# Fitting a helical minibinder to a WXG100 protein

A long, largely greasy helical surface poses a problem of fit. A partner must shield its leucines, methionines and aromatic rings from water while accommodating the polar groups among them. The target here is a WXG100 family type VII secretion target from Butyrivibrio, and the binder is a 77-residue miniprotein with two helices joined by a loop.

Target sequence: MAETTGFVGMDVTDVDTQVTLLGTVADNMDELVTSVAGLQAPLEENWKGIEATAATDYLNTLATKMADMSENLRAIASWVTTTKEGYEEVAAQGAQAYGGEA

Starting binder: MSVKEIILKIFDAFDDIVKGFDAYDSSQKKIAEETPDDEEFFAKQRANVEKLKKRDSEDVEEVVELLKELEEVLDDD

Computed backbone of the complex, before any changes:
């Protein structure tokens, strides 16, 4: 007798899981961008022959690339949310358009 | 957080990016199968996401190269 109502059609919780995962990765990336700034002193101490300006340029390049990735992940999460909203609207229209009075 | 921890966490984040993209792709397939009349709308959303995924892949490759250089410098005594 087990009901199958939970198995019909797309379950929007999968989309919510995607948004959460992408947001978590973006948050983690933002934290790592901040942590990269802390590499200045170790880099200057351990990279023999490196000058302070070169160390700064290296770390700015790294941080910039990582920050771009974080922003892209948040943009993807926004498009995932837009996809979910479109799916929810389609599902609601179908139910209303074909549903009878109860 | 140590330098090695930072590097390892960055590589872990890249793996998580791939997992997020795979989850998105799977969800989009389900939506397309359930709502074929709306495939054009969902295809547009997927195209937007694919453009951003390509930008991230390029950044990942560049960061991997930077991190390998950093790893060698800081691990070399």
């Amino acid at each position: 007798m087990a009901e199958t109502t939970g198995f019909v059609g797309m379950d929007v919780t999968d989309v919510d899981t995607q948004v959460t995962l992408l947001g978590t990765v973006a948050d983690n990336m933002d934290e790592l961008v901040t942590s990269v700034a802390g590499l200045q002193a170790p880099l200057e101490e351990n990279w023999k022959g490196i000058e302070a300006t070169a160390a700064t340029d290296y770390l700015n390049t790294l941080a910039t690339k990582m920050a771009d990735m974080s922003e892209n992940l948040r943009a993807i999460a926004s498009w995932v949310t837009t996809t979910k909203e479109g799916y929810e609207e389609v599902a609601a229209q179908g139910a209303q358009a074909y549903g009878g009075e109860a | 957080m140590s330098v090695k921890e930072i590097i390892l966490k960055i590589f872990d984040a890249f793996d998580d990016i791939v997992k997020g993209f795979d989850a998105y792709d799977s969800s989009q397939k389900k939506i397309a199968e359930e709502t074929p009349d709306d495939e054009e709308f969902f295809a547009k959303q997927r195209a937007n996401v694919e453009k951003l995924k390509k930008r991230d892949s390029e950044d990942v490759e560049e960061v991997v190269e930077l991190l390998k250089e950093l790893e060698e410098v800081l691990d070399d005594d």

All structures and binding effects below are a model's predictions, plausible but unmeasured. Each design is built from, and compared with, the best one so far, called the reference. Substitutions are always in the binder, and the target's residues are labelled as such.

## Gln45 to Leu, Val49 to Ile and Val63 to Ile

Per the model, these substitutions probably impair recognition severely. In the reference, all lie on the second helix: Gln45 and Val49 touch target Trp79, and Val63 meets target Leu62, Lys65 and Met69. The variant has no reliable placement, so its contacts cannot explain the loss.

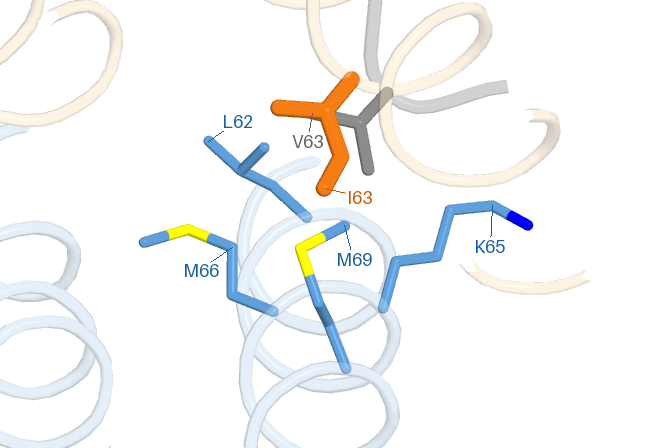
Val63 to Ile near target Leu62, Lys65, Met66 and Met69, with the old side chain gray, the new one orange and the target blue. Each close-up shows one of several predicted models, with close polar atoms joined by dashes; the description keeps to bonds found in a majority of the models.

## Leu66 to Asn and Leu74 to Gln

The binder bearing both amides is predicted to engage the target far less tightly than the reference. Leu66 normally rests against target Tyr58, Thr61 and Leu62, and Leu74 against target Asn46. No dependable complex emerges, plausibly because amides are costly to bury where hydrocarbon sat.

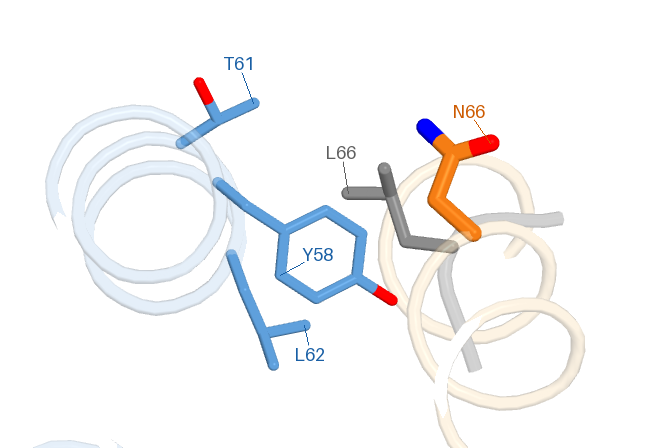
Leu66 to Asn, overlaid on the earlier pose, near target Tyr58, Thr61 and Leu62.

## Ile17 to Ser, Asp56 to Glu and Asp59 to Pro

The predicted effect of this trio on binding is detrimental. Ser17, in the first helix, keeps target Leu73 but loses target Val25. Glu56 lacks the aspartate's hydrogen bond to target Asn72, and Pro59 may distort the second helix. The binder shifts, and any of these changes could be responsible.

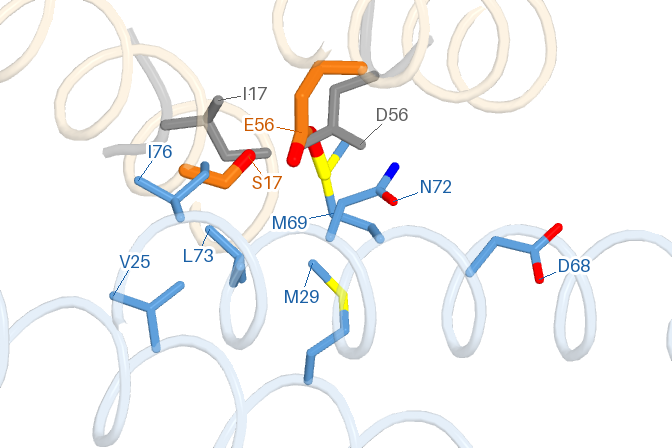
Asp56 to Glu and Ile17 to Ser near target Val25, Met69, Asn72 and Leu73.

## Glu34 to Leu, Gln45 to Leu and Val73 to Ile

Per the model, this combination probably impairs recognition. Leu34 trades target Gly9 for target Val8 and Tyr87, Leu45 stays on target Trp79, and Ile73 adds target Asn46. Meanwhile, binder Ile31, Phe41 and Phe42 lose contacts, perhaps outweighing the gains.

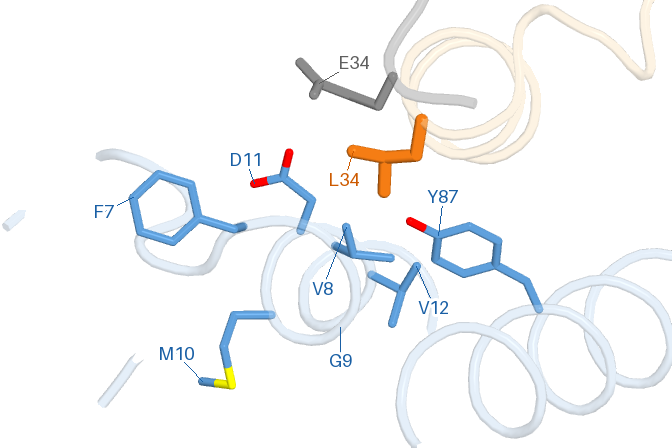
Glu34 to Leu near target Val8, Gly9 and Tyr87.

## Thr35 to His and Glu69 to Leu

The binder bearing this pair is expected to engage the target more tightly than the reference. His35, in the loop, retains contact with target Tyr87. Leu69 keeps target Trp47 and adds target Tyr58, aromatic neighbors that plausibly prefer hydrocarbon to a carboxylate. Both substitutions are carried forward, with their separate contributions unknown.

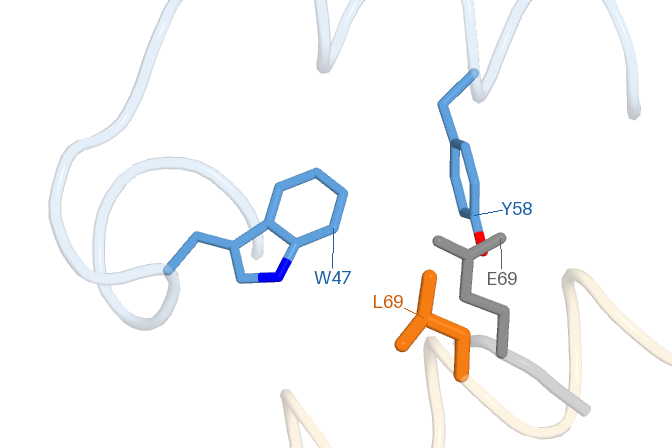
Glu69 to Leu beside target Trp47 and Tyr58.

## Glu62 to Asp and Glu65 to Val

The computed effect of these substitutions on binding is roughly neutral. The shorter Asp62 preserves the salt bridge to target Lys65, while binder position 65 makes no lasting contact either way. The reference stands.

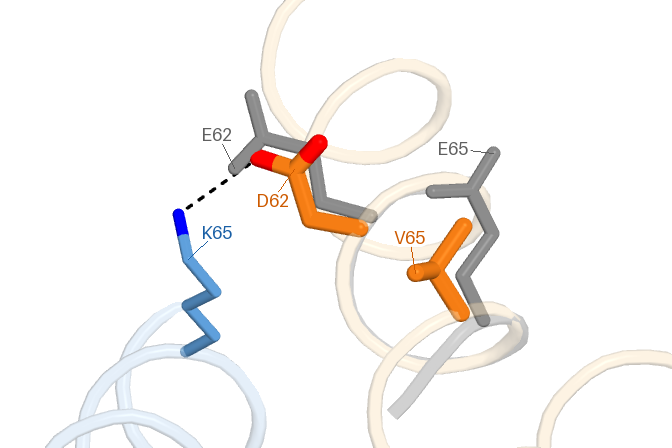
Glu62 to Asp and Glu65 to Val, shown with target Lys65.

## Asp16 to Ile, Asp38 to Ile and Val49 to Trp

Per the model, these changes probably impair recognition greatly. In the reference, Asp16 touches target Val25, the loop's Asp38 hydrogen-bonds to target Tyr87, and Val49 meets target Trp79. Isoleucine cannot make that side-chain bond, and tryptophan may crowd the site, but the variant's placement is too uncertain to tell.

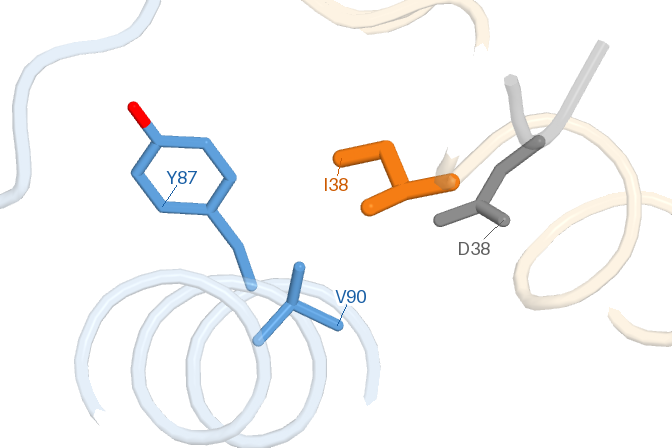
Asp38 to Ile near target Tyr87 and Val90.

## Asn48 to Arg and Val73 to Leu

The binder bearing Arg48 and Leu73 is predicted to engage the target more tightly than the reference. Arg48 stays on target Trp79, and Leu73 keeps target Trp47 while leaving target Asn46. The contacts reveal no clear gain, although arginine can lie along aromatic rings and both new residues favor helices. Both are retained.

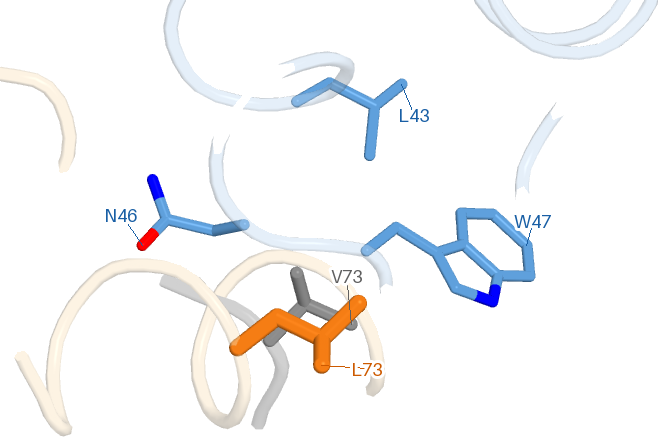
Val73 to Leu near target Leu43, Asn46 and Trp47.

## Ile10 to Met, Asp59 to Gln and Asp77 to Leu

The modelled effect of this set on binding is strongly detrimental. Met10 exchanges target Leu32 for target Val36, and the terminal Leu77 reaches target Trp47. Gln59 replaces an unfavorable charge pairing with a hydrogen bond to target Asp68, but forfeits a salt bridge to target Lys65. Binder Phe14 also loses target Met29 and Met66, suggesting disturbed central packing.

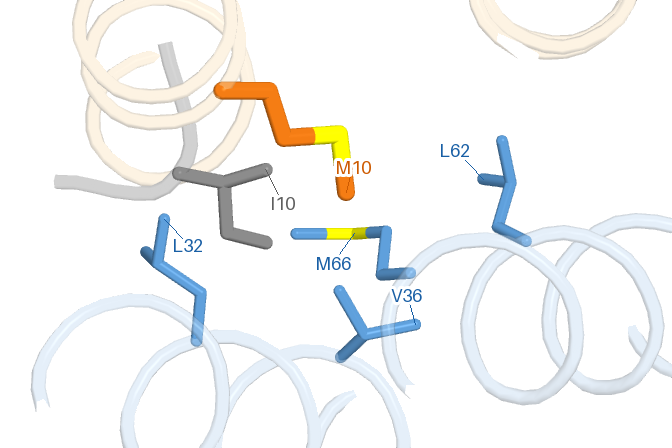
Ile10 to Met among target Leu32, Val36, Leu62 and Met66.

## Phe14 to Leu and Gln45 to Leu

Per the model, these leucines probably impair recognition. Phe14 spans target Met29, Met66 and Met69, whereas Leu14 reaches only the last. Flexible methionines mold well around a broad ring, which may explain the loss. However, Leu45, which settles against target Trp79, has appeared only in weaker designs and could share the blame.

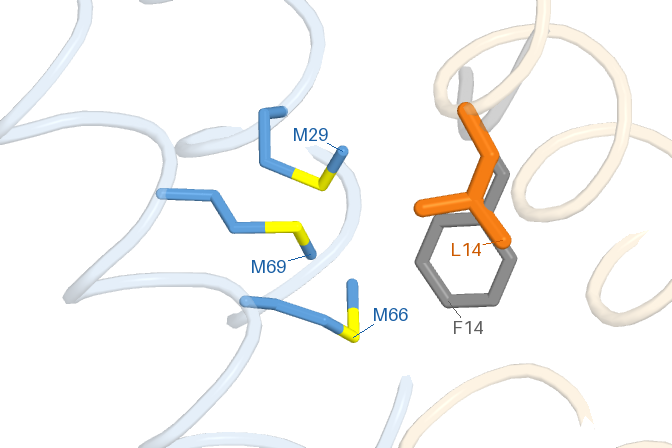
Phe14 to Leu among target Met29, Met66 and Met69.

## His35 to Phe, Leu52 to Tyr and Leu74 to Phe

The binder bearing these aromatics is expected to engage the target less tightly than the reference. Phe35 keeps target Tyr87, Tyr52 trades target Trp79 for target Ile76, and Phe74 moves from target Pro42 and Asn46 to target Leu43. Binder Val3, Phe14 and Ile17 lose contacts, so the added bulk may disturb the fit elsewhere.

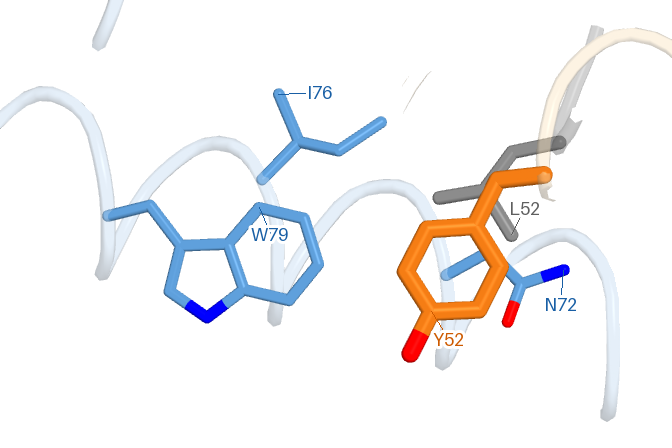
Leu52 to Tyr near target Asn72, Ile76 and Trp79.

## Ile17 to Val, Gly20 to Ala and Val49 to Ala

The predicted effect of these substitutions on binding is favorable. Val17 keeps target Leu73 but releases target Met29, and Ala49 keeps target Ile76 but releases target Trp79. Ala20 meets target Leu21 where glycine scarcely touched the target, and binder Tyr24 gains a backbone hydrogen bond with target Gln18. Compact side chains and alanine's helix preference may improve the seating. All three enter the reference.

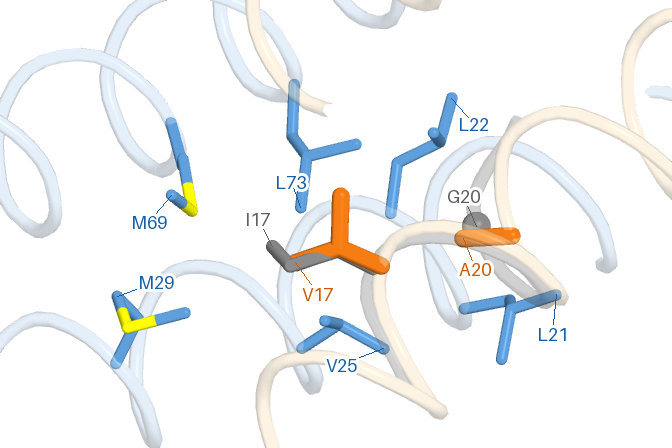
Ile17 to Val and Gly20 to Ala near target Leu21, Val25, Met29 and Leu73.

## Ile6 to Val and Lys9 to Glu

Per the model, this pair probably leaves recognition intact. Early in the first helix, Val6 still touches target Ser35 and Leu39, and Glu9 still touches target Leu32. The latter contact presumably uses the side chain's hydrocarbon stem, whatever its charge. The reference is unchanged.

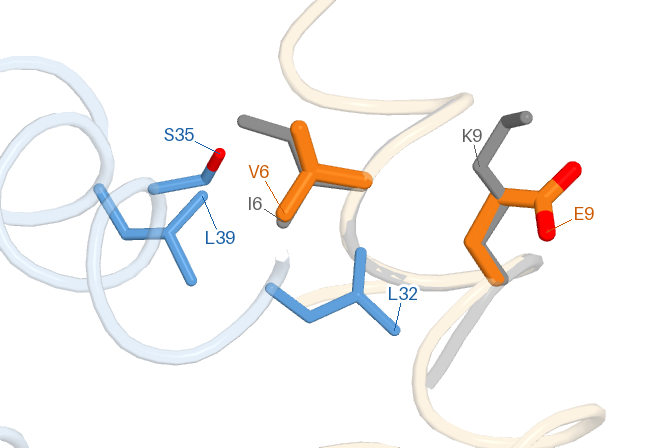
Ile6 to Val and Lys9 to Glu near target Leu32, Ser35 and Leu39.

## Ala20 to Met and Ala49 to Gly

The binder bearing Met20 and Gly49 is predicted to engage the target much less tightly than the reference. Met20 adds target Leu22 and Val25, but neighboring Phe21 loses target Leu73. Gly49 gives up target Ile76 and only grazes target Trp79. Crowding at one site or a loosened helix at the other could be the cause.

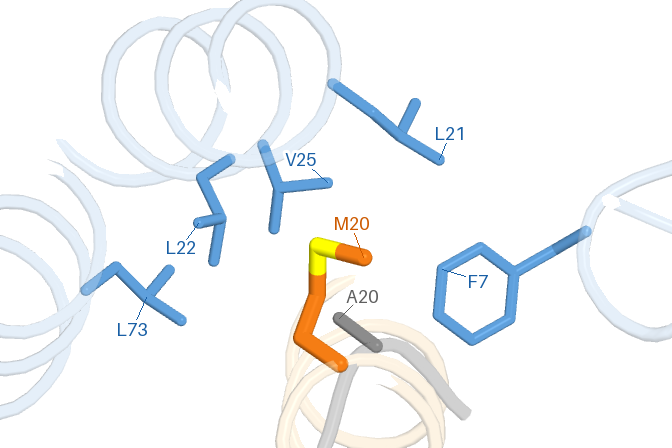
Ala20 to Met near target Leu21, Leu22, Val25 and Leu73.

## Ala23 to Ser and Tyr24 to Leu

The computed effect of these changes on binding is strongly detrimental. Ser23 gains a hydrogen bond to target Gln18. Leu24 touches target Gln18 and Val80, but loses target Ile76 and the backbone hydrogen bond. The new polar contact apparently cannot repay what the pair costs.

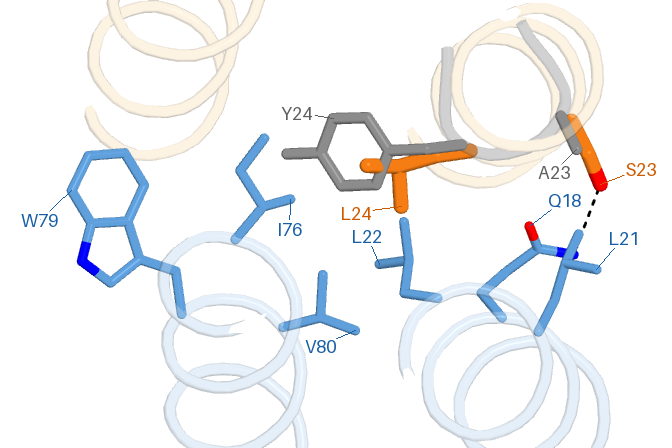
Tyr24 to Leu and Ala23 to Ser near target Gln18, Ile76 and Val80.

## Phe14 to His and Phe21 to Met

Per the model, these substitutions probably impair recognition severely. His14 makes no stable contact, abandoning the target's methionine cluster, while Met21 keeps target Ile76 and trades target Leu73 for target Trp79. The binder shifts, and its Ile6 and Ile10 lose packing. A smaller, polar ring seems poorly suited to those methionines.

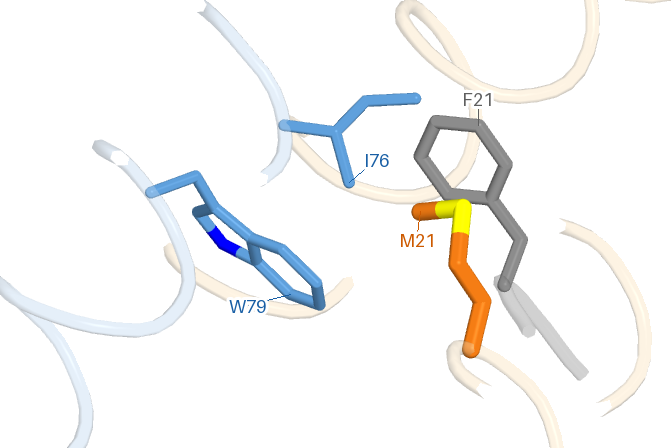
Phe21 to Met near target Ile76 and Trp79, with the old binder overlaid on the new pose.

## Tyr24 to Phe and Lys30 to Pro

The binder bearing Phe24 and Pro30 is expected to engage the target far less tightly than the reference. Phe24 keeps target Ile76 and Val80 but lacks the backbone hydrogen bond with target Gln18. Pro30 removes a salt bridge to target Asp14 and may kink the first helix, so the loss cannot be assigned to the missing hydroxyl.

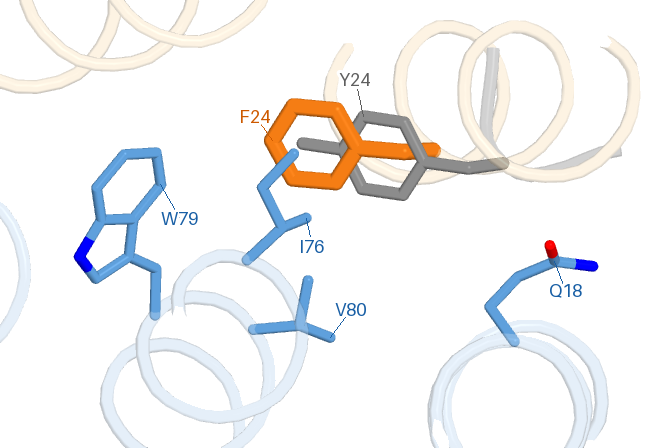
Tyr24 to Phe near target Gln18, Ile76, Trp79 and Val80.

## What the target asks of a binder

The best design carries Ile17 to Val, Gly20 to Ala, Thr35 to His, Asn48 to Arg, Val49 to Ala, Glu69 to Leu and Val73 to Leu. It is predicted to bind far better than the starting design, with a confidently modelled interface.

Final binder: MSVKEIILKIFDAFDDVVKAFDAYDSSQKKIAEEHPDDEEFFAKQRARAEKLKKRDSEDVEEVVELLKLLEELLDDD

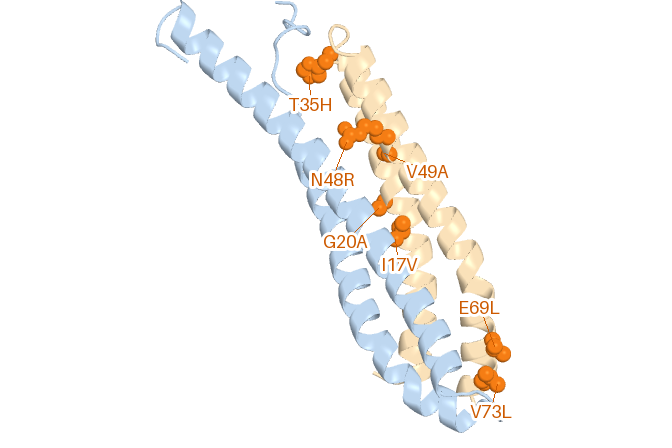
The final complex, with the target pale blue, the binder pale orange and side chains that differ from the start as orange spheres.

Because substitutions came in groups, preferences at single positions remain inferences. On the first helix, the predictions favor Ile10 against target Leu32 and Met66, Phe14 in the methionine cluster, and Phe21 and Tyr24 around target Ile76. They favor compact, nonpolar side chains at binder positions 17, 20 and 49. On the second helix, they favor Arg48 and Leu52 against target Trp79, Leu66 against target Tyr58, and Leu69 and Leu73 against target Trp47.

Polar partners complete the modelled interface: binder Lys30 with target Asp14, Asp38 with target Tyr87, Asp56 with target Asn72, and acids at binder positions 59 and 62 with target Lys65. Binder positions 6, 9 and 65 appear tolerant. The predictions disfavor prolines within the helices, polar replacements for well-packed hydrophobic residues, and bulk that adds local contacts at the expense of the central packing.